# A minibinder on the strands and helices of a DUF4258 protein

The surface covered by the binder was a set of strands, bordered by helices and a loop, on a DUF4258 domain-containing protein from a Candidatus Woesearchaeota archaeon. All structures and effects on binding described here came from computation rather than experiment.

Target sequence: MKFSNIIIEDKIKEKILTKHRVEAEEIKRVLLSNPLVLRAKYERYMAIGKDEIYLTIIFESKKDITSIITAYHSSEAQIKLYKKKKF

Starting binder, 92 residues: QEEEEEDIYEIMMDLLFKNPKAFKKYLKEHGVSPNSEGFEEVAYEFFKRLFLQSNPDSSNVSDEDLKDAIQFAAAIYASGDGEEFVELFEDQ

Predicted structure:
């Protein structure tokens, strides 16, 4: 899945940084790293990927705009899924 | 705001990934599958109970936000092939 027009609203960016210690640039780098993407209903998705550290990113994709809902450091189980599916 | 707000999506994904076998069993006991009528209702019952057991002090999560996160987790389970989730994750 290709990602264009990644939008992280300031309120969401601040919340993710404060609660999870994840910066917006890390989110963007992980999305551009060819992550594992699972589809949910209502145009929502879950990405698991790694640039320097594993992140799980939950986002909505509409009309080629990627809007971040949340992002956090991936759990062991989520990393295991990434490794199985990407390799 | 004076208190940390929980990330309900992170919590629900953790619950899903730690309990896929139990969820599959619960679905089977209730006679539903990811494409059955009633799947979302059964998923809500399973994950709400599990959430309350795991987070008994989470009075600051709205019912709407909890329901949205559960529907997302249920859809991820359905999209990931339920058997694949069960095989990947050891019993919790």
């Amino acid at each position: 899945m290709k990602f264009s027009n990644i939008i992280i609203e300031d309120k969401i960016k601040e919340k993710i940084l404060t609660k999870h210690r994840v910066e917006a640039e890390e989110i963007k780098r992980v999305l551009l790293s060819n992550p594992l993407v699972l589809r949910a209903k209502y145009e929502r998705y879950m990405a698991i990927g790694k640039d320097e550290i594993y992140l799980t990113i939950i986002f909505e994709s509409k009309k080629d705009i990627t809007s971040i809902i949340t992002a956090y450091h991936s759990s062991e189980a989520q990393i295991k899924l990434y490794k199985k599916k990407k390799f | 705001q004076e208190e940390e707000e929980e990330d309900i999506y992170e919590i629900m994904m953790d619950l899903l990934f730690k309990n896929p076998k139990a969820f599959k069993k619960y679905l089977k006991e209730h006679g539903v599958s990811p494409n059955s009528e009633g799947f979302e209702e059964v998923a809500y019952e399973f994950f709400k109970r599990l959430f309350l057991q795991s987070n008994p002090d989470s009075s600051n999560v709205s019912d709407e936000d909890l329901k949205d996160a559960i529907q997302f987790a249920a859809a991820i389970y359905a999209s990931g092939d339920g058997e694949e989730f069960v095989e990947l994750f050891e019993d919790q």

The strands offered nonpolar side chains, including the target's Leu38, Ala40, Met46 and Ile58. Its Lys19 and His20 lay in one helical stretch, and Ala77 through Lys85 in another. Each mutant carried two binder substitutions and was compared with the parent, the best design up to that point.

## Helix 1 and its neighbours

The first mutant, p.Glu10Phe with p.Asp14Arg, was annotated as strongly affinity-reducing in prediction. In helix 1, Glu10 had rested against the target's Tyr72, while Asp14 grazed its Gln78. The mutant could not be placed reliably on the target. Removing two acids beside a lysine-rich surface may have cost electrostatic attraction.

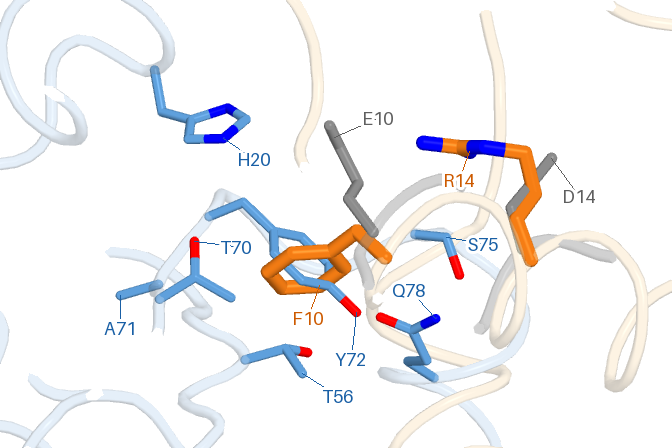
p.Glu10Phe and p.Asp14Arg laid onto the parent's pose near target His20, Tyr72 and Gln78, with old side chains gray, new ones orange and target residues blue. In every panel, a dashed line is a polar contact in that particular model; the description keeps to bonds found in a majority of the models.

Through p.Asp68Leu and p.Phe85Leu, predicted affinity fell sharply. Asp68 in helix 4 had only brushed the target's Arg44, and Phe85 in helix 5 its Leu38. Again no dependable pose emerged, which such marginal contacts did not explain.

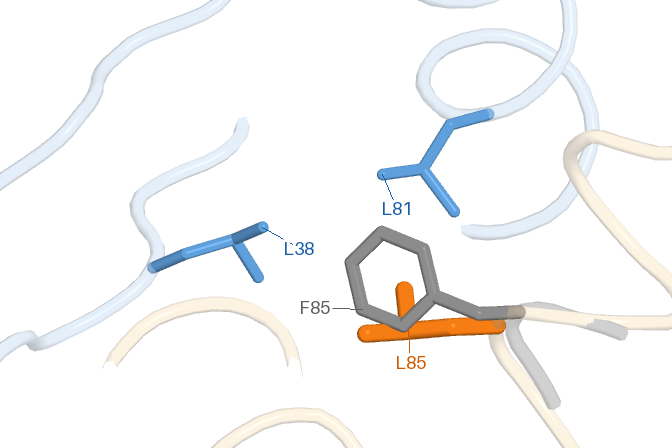
p.Phe85Leu laid onto the parent's pose beside target Leu38 and Leu81.

Carrying p.Phe17Val and p.Glu87Gln, the binder was greatly impaired in modelled binding. Phe17 in helix 1 had spanned the target's Met46, Ala77, Gln78 and Leu81, whereas valine reached only Ala77. In helix 5, Gln87 gave up a faint contact with target Lys84, and Leu88 lost its backbone hydrogen bond to target Lys80. A short, branched side chain probably left the ring's space unfilled.

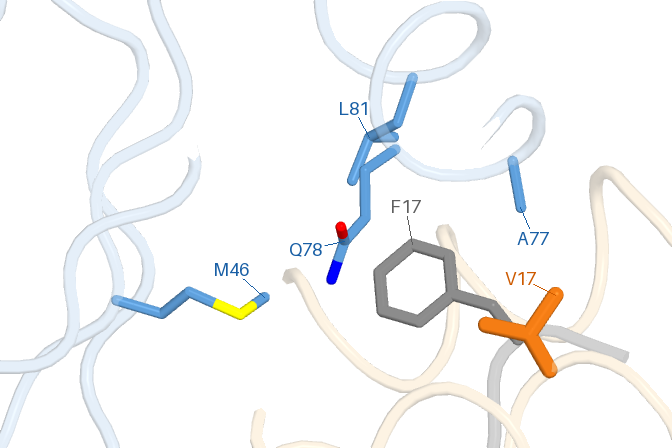
p.Phe17Val with target Met46, Ala77, Gln78 and Leu81.

## Helix 4 across the strands

Judged against the parent, the predicted hold of the p.Glu10Gln and p.Ile76Leu mutant was neither firmer nor looser. Gln10 lay against the target's Tyr72 as glutamate had, suggesting that this contact needed no charge. In helix 4, Leu76 kept target Leu38 and Met46 but lost Ala40. Both substitutions roughly preserved size, and neither was carried forward.

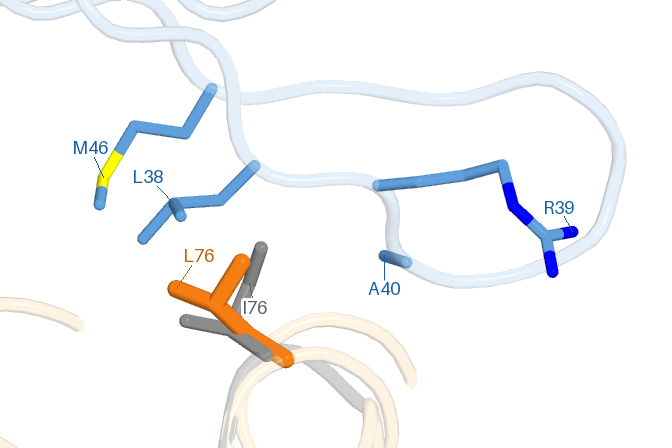
p.Ile76Leu with target Leu38, Arg39, Ala40 and Met46.

For p.Ala75Gly with p.Phe85Leu, binding was expected to be stronger than the parent's. Ala75 in helix 4 had pressed against the target's Ala40 and Lys41, which glycine only skimmed. Leu85 in helix 5 grazed target Leu81 instead of Leu38. Elsewhere, the backbone of binder Glu6 gained a hydrogen bond to target Lys19 and binder Phe89 reached Lys80, although binder Leu88 left Leu81.

Smaller side chains may have let the helices settle better. Because p.Phe85Leu was tolerated here, p.Asp68Leu became the likelier cause of the earlier loss. This mutant became the parent.

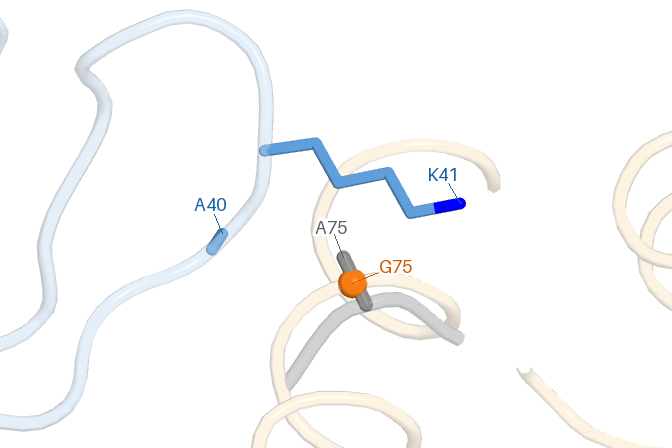
p.Ala75Gly facing target Ala40 and Lys41.

## Contacts with the target's helices

The pair p.Phe17Met and p.Gln71Met was classed as affinity-reducing in the model. Like valine, methionine at position 17 retained only the target's Ala77, so a flexible nonpolar chain seemed a poor replacement for a flat ring. Met71 in helix 4 lost a light touch on target Tyr42, and the binder's Glu6 bond disappeared.

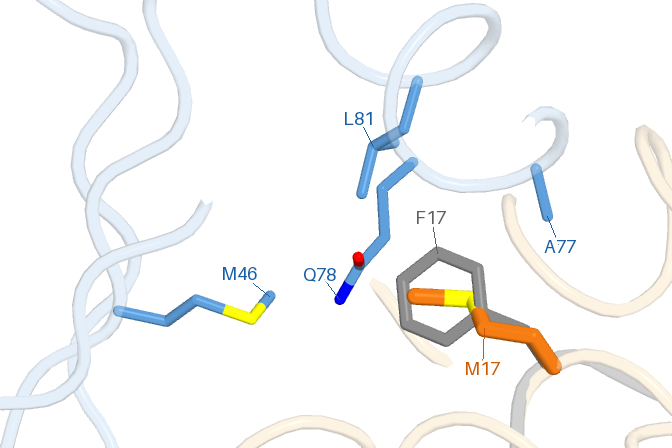
p.Phe17Met with target Met46, Ala77, Gln78 and Leu81.

With p.Glu40Val and p.Phe89His, computed affinity fell. Glu40 in helix 3 had hydrogen-bonded to the target's Tyr42, which a valine side chain could not do. Phe89, in the binder's tail, had covered target Ala77 and Lys80, but the more polar histidine made no lasting contact. Either loss could have outweighed a new salt bridge from binder Asp68 to target Arg44.

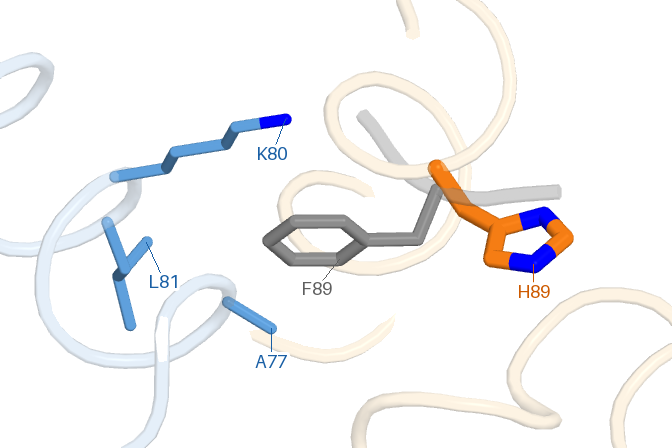
p.Phe89His near target Ala77, Lys80 and Leu81.

Bearing p.Tyr9Leu and p.Phe17Tyr, the binder was predicted to bind far less well. Tyr9 in helix 1 had hydrogen-bonded to the target's Arg44 and lain against Ile58, Ile69 and Thr70. Leucine lost the bond and hardly reached that surface, and neighbouring binder Asp7 released target His20. Tyr17 kept all of phenylalanine's partners, which pointed toward position 9, although a cost from burying the added hydroxyl remained possible.

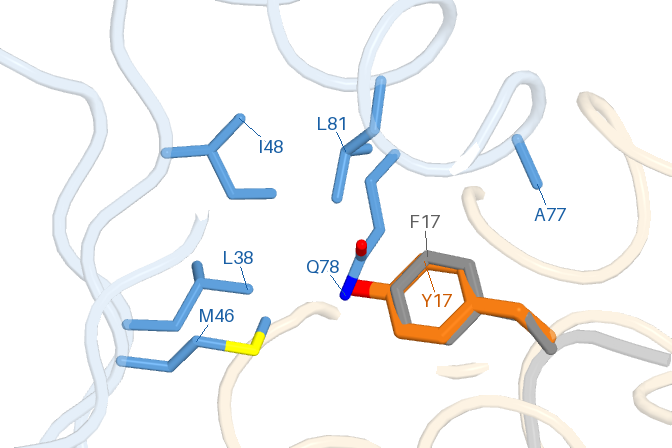
p.Phe17Tyr among target Leu38, Met46, Ala77, Gln78 and Leu81.

## The strand face and the loop near His20

Relative to the parent, the p.Phe72Tyr and p.Gly75Phe mutant had a looser modelled hold. In helix 4, Phe72 had contacted the target's Ala40, Arg44, Tyr45, Met46 and Ile58. Tyrosine shifted toward Ile69 and hydrogen-bonded to the backbone of target Phe59, abandoning Ala40, Tyr45 and Met46. Phe75 pressed against target Ala40 and Lys41, while binder Tyr9 and Glu40 lost their hydrogen bonds. The added bulk may have displaced the helix.

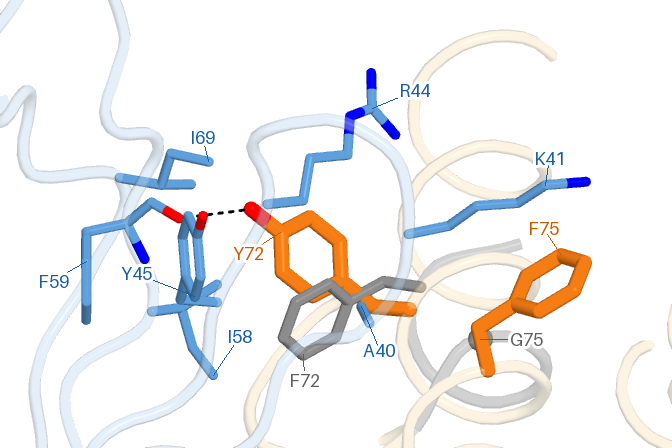
p.Phe72Tyr and p.Gly75Phe with target Ala40, Lys41, Arg44, Ile58, Phe59 and Ile69.

For p.Asp7Gln with p.Gln71Trp, much weaker binding was expected. Asp7, in the loop before helix 1, had hydrogen-bonded to the target's His20 and Thr70, while Gln71 only grazed Tyr42. The mutant had no trustworthy pose. A longer, neutral residue may have missed the aspartate's partners, or tryptophan may have crowded the rim.

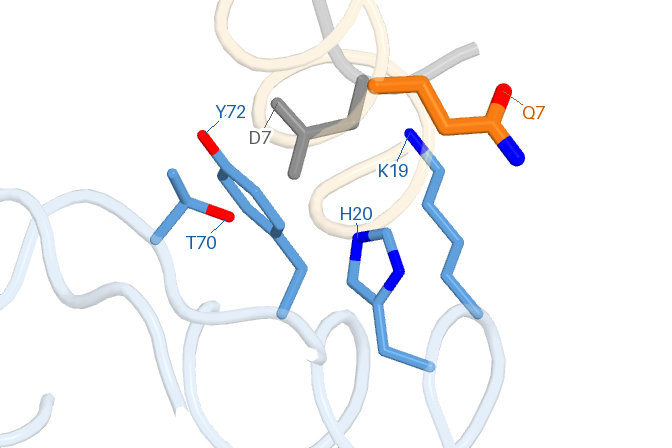
p.Asp7Gln laid onto the parent's pose near target Lys19, His20, Thr70 and Tyr72.

## Around the target's Leu38 and Met46

The predicted annotation for p.Gln71Tyr with p.Ile76Gln was affinity-reducing. Tyr71 found no steady partner. Gln76 kept the target's Ala40 and Met46 but exchanged packing against Leu38 for a hydrogen bond to its backbone. That bond perhaps failed to repay the cost of burying an amide in a nonpolar patch.

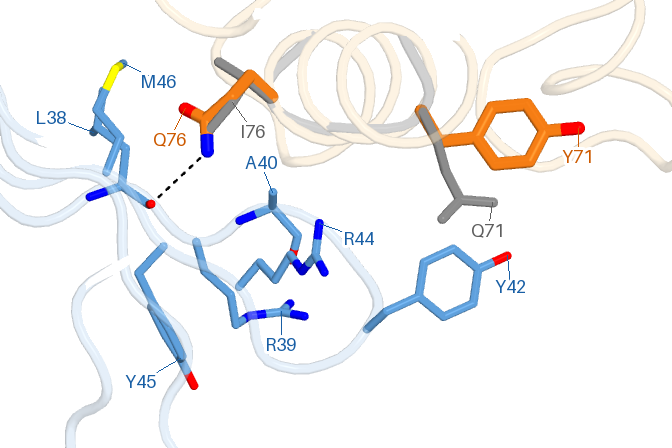
p.Ile76Gln and p.Gln71Tyr with target Leu38, Ala40, Tyr42 and Met46.

When p.Met13Ser and p.Glu40Trp were introduced, predicted affinity dropped. Met13 in helix 1 had rested against the target's Met46, which serine scarcely reached, and binder Ile76 lost Met46 as well. Trp40 leaned on target Lys41 in place of the hydrogen bond to Tyr42. Poorer cover of Met46 and the missing bond were both plausible causes.

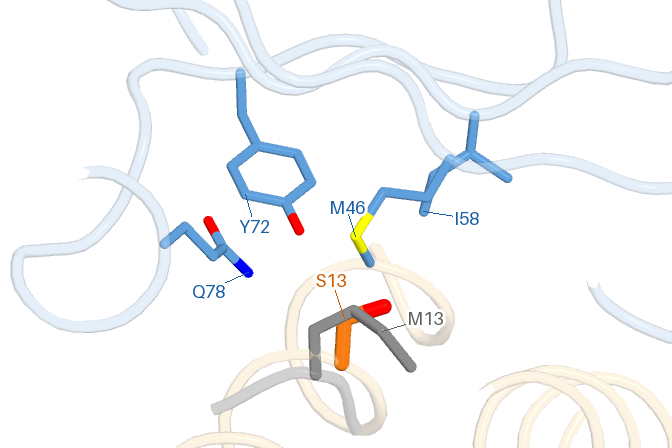
p.Met13Ser near target Met46, Ile58, Tyr72 and Gln78.

Carrying p.Ile76Thr and p.Leu88Val, the binder was severely impaired in computed binding. Thr76 retained only the target's Leu38, losing Ala40 and Met46. Val88 in helix 5 kept target Lys84 and added packing and a backbone hydrogen bond at Lys80. The smaller, polar threonine therefore seemed the likelier liability.

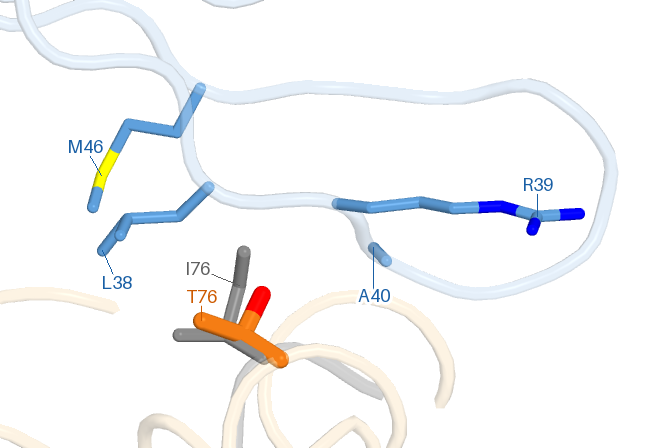
p.Ile76Thr with target Leu38, Arg39, Ala40 and Met46.

Beside the parent's, the predicted hold of the p.Ile76Glu and p.Leu85Tyr mutant was far looser, and no reliable pose was found. Glutamate would have put a charge against the target's Leu38, Ala40 and Met46, where shedding its water would be costly. Tyrosine also added bulk where Leu85 had grazed target Leu81, so the blame could not be divided.

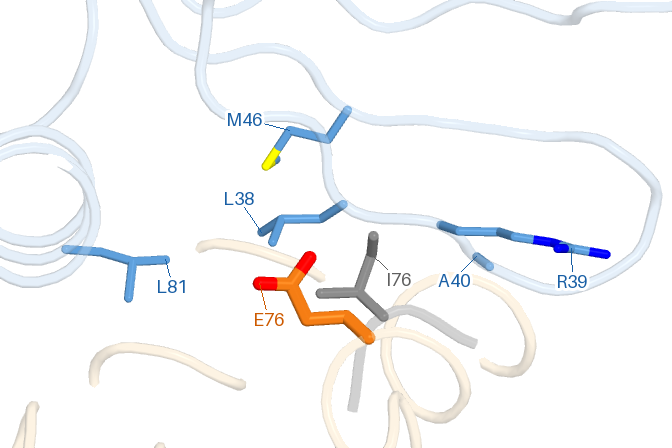
p.Ile76Glu laid onto the parent's pose near target Leu38, Ala40, Met46 and Leu81.

For p.Glu10Tyr with p.Ile76Val, binding was expected to be weaker than the parent's. Tyr10 kept the target's Tyr72 and added His20, but binder Glu6 lost its bond to Lys19. Val76, one carbon smaller than isoleucine, only skimmed target Leu38, Ala40 and Met46. This suggested that position 76 needed reach as well as nonpolar character.

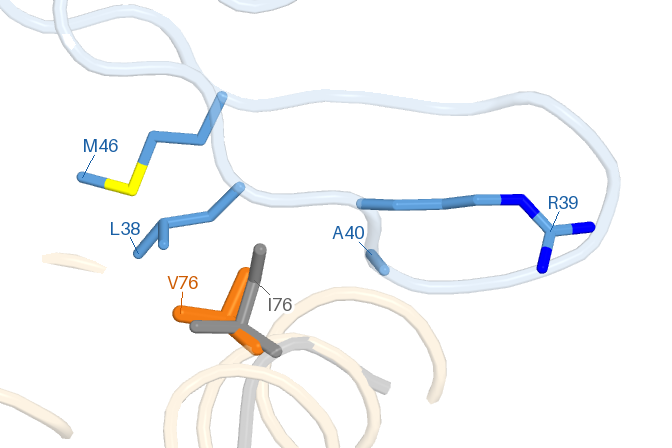
p.Ile76Val with target Leu38, Arg39, Ala40 and Met46.

## The rim of the interface

The model marked p.Glu6Asn with p.Gly75Gln as affinity-reducing. In the binder's opening loop, Asn6 lost the backbone hydrogen bond to target Lys19. Gln75 lay against the target's Ala40 and Lys41 and bonded to the latter's backbone, yet binder Glu40 lost its bond to Tyr42. As with phenylalanine, filling position 75 may have disturbed nearby contacts.

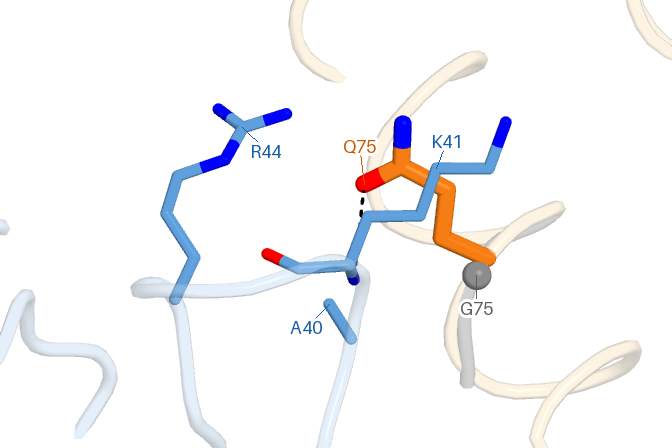
p.Gly75Gln with target Ala40, Lys41 and Arg44.

Through p.Glu5Tyr and p.Phe89Leu, modelled affinity declined. Tyr5, also in the opening loop, lost glutamate's slight contact with the target's Lys19. Leu89 kept target Ala77 but no longer reached Lys80. Taken with the histidine mutant, this suggested that a large nonpolar ring suited position 89.

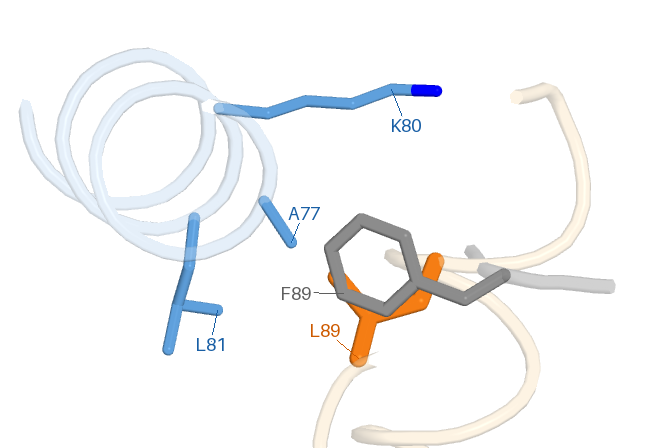
p.Phe89Leu near target Ala77, Lys80 and Leu81.

Carrying p.Asn55His and p.Asp81Asn, the binder was improved in predicted binding. Loop position 55 had no steady target contact before or after. In helix 5, Asp81 had formed a salt bridge with the target's Lys85, whereas Asn81 settled against Leu38. A neutral amide may have sat more easily beside that leucine, though an indirect contribution from His55 could not be excluded. Both substitutions were kept.

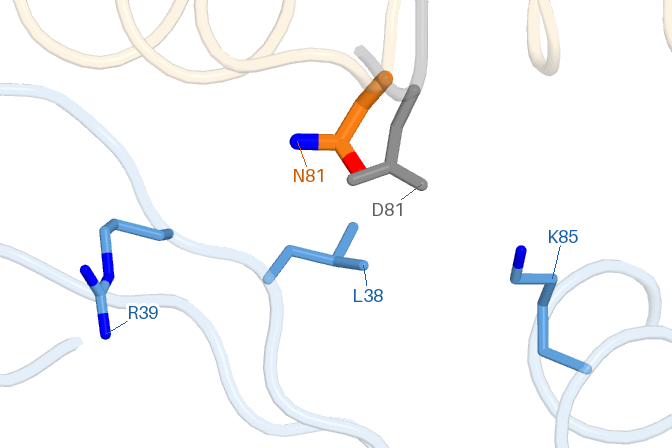
p.Asp81Asn with target Leu38, Arg39 and Lys85.

## What the target favored

The best design combined p.Asn55His, p.Ala75Gly, p.Asp81Asn and p.Phe85Leu. It had a confidently modelled interface and was predicted to bind far better than the starting binder.

Final binder: QEEEEEDIYEIMMDLLFKNPKAFKKYLKEHGVSPNSEGFEEVAYEFFKRLFLQSHPDSSNVSDEDLKDAIQFAAGIYASGNGEELVELFEDQ

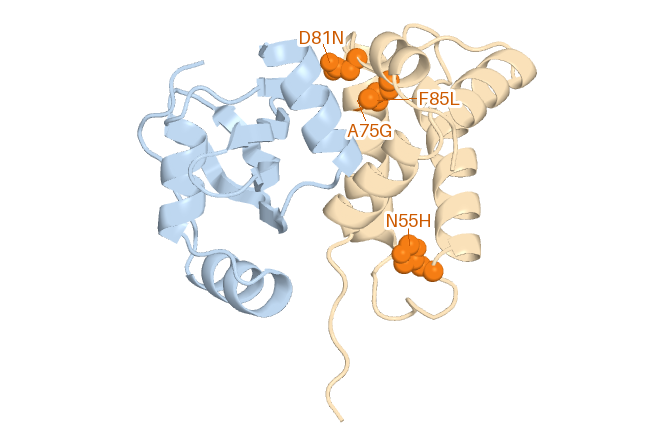
The final complex, with the target pale blue, the binder pale orange and side chains that differ from the start shown as orange spheres.

Because substitutions came in pairs, preferences at single positions remained inferences. The predictions favored a nonpolar core, with binder Phe17 between the target's Met46 and Leu81, Met13 on Met46, and Phe72 across the strands. Isoleucine or leucine suited position 76 beside target Leu38, and phenylalanine suited position 89 against Ala77 and Lys80.

Around that core, they favored hydrogen bonds from binder Asp7 to target His20 and Thr70, Tyr9 to Arg44, Glu40 to Tyr42, and the opening loop's backbone to Lys19. The best design also had glycine at 75, a neutral amide at 81 and leucine at 85. The predictions argued against bulk at 75, shorter, polar or charged side chains at 76, and giving up the rings at 9, 17 or 89.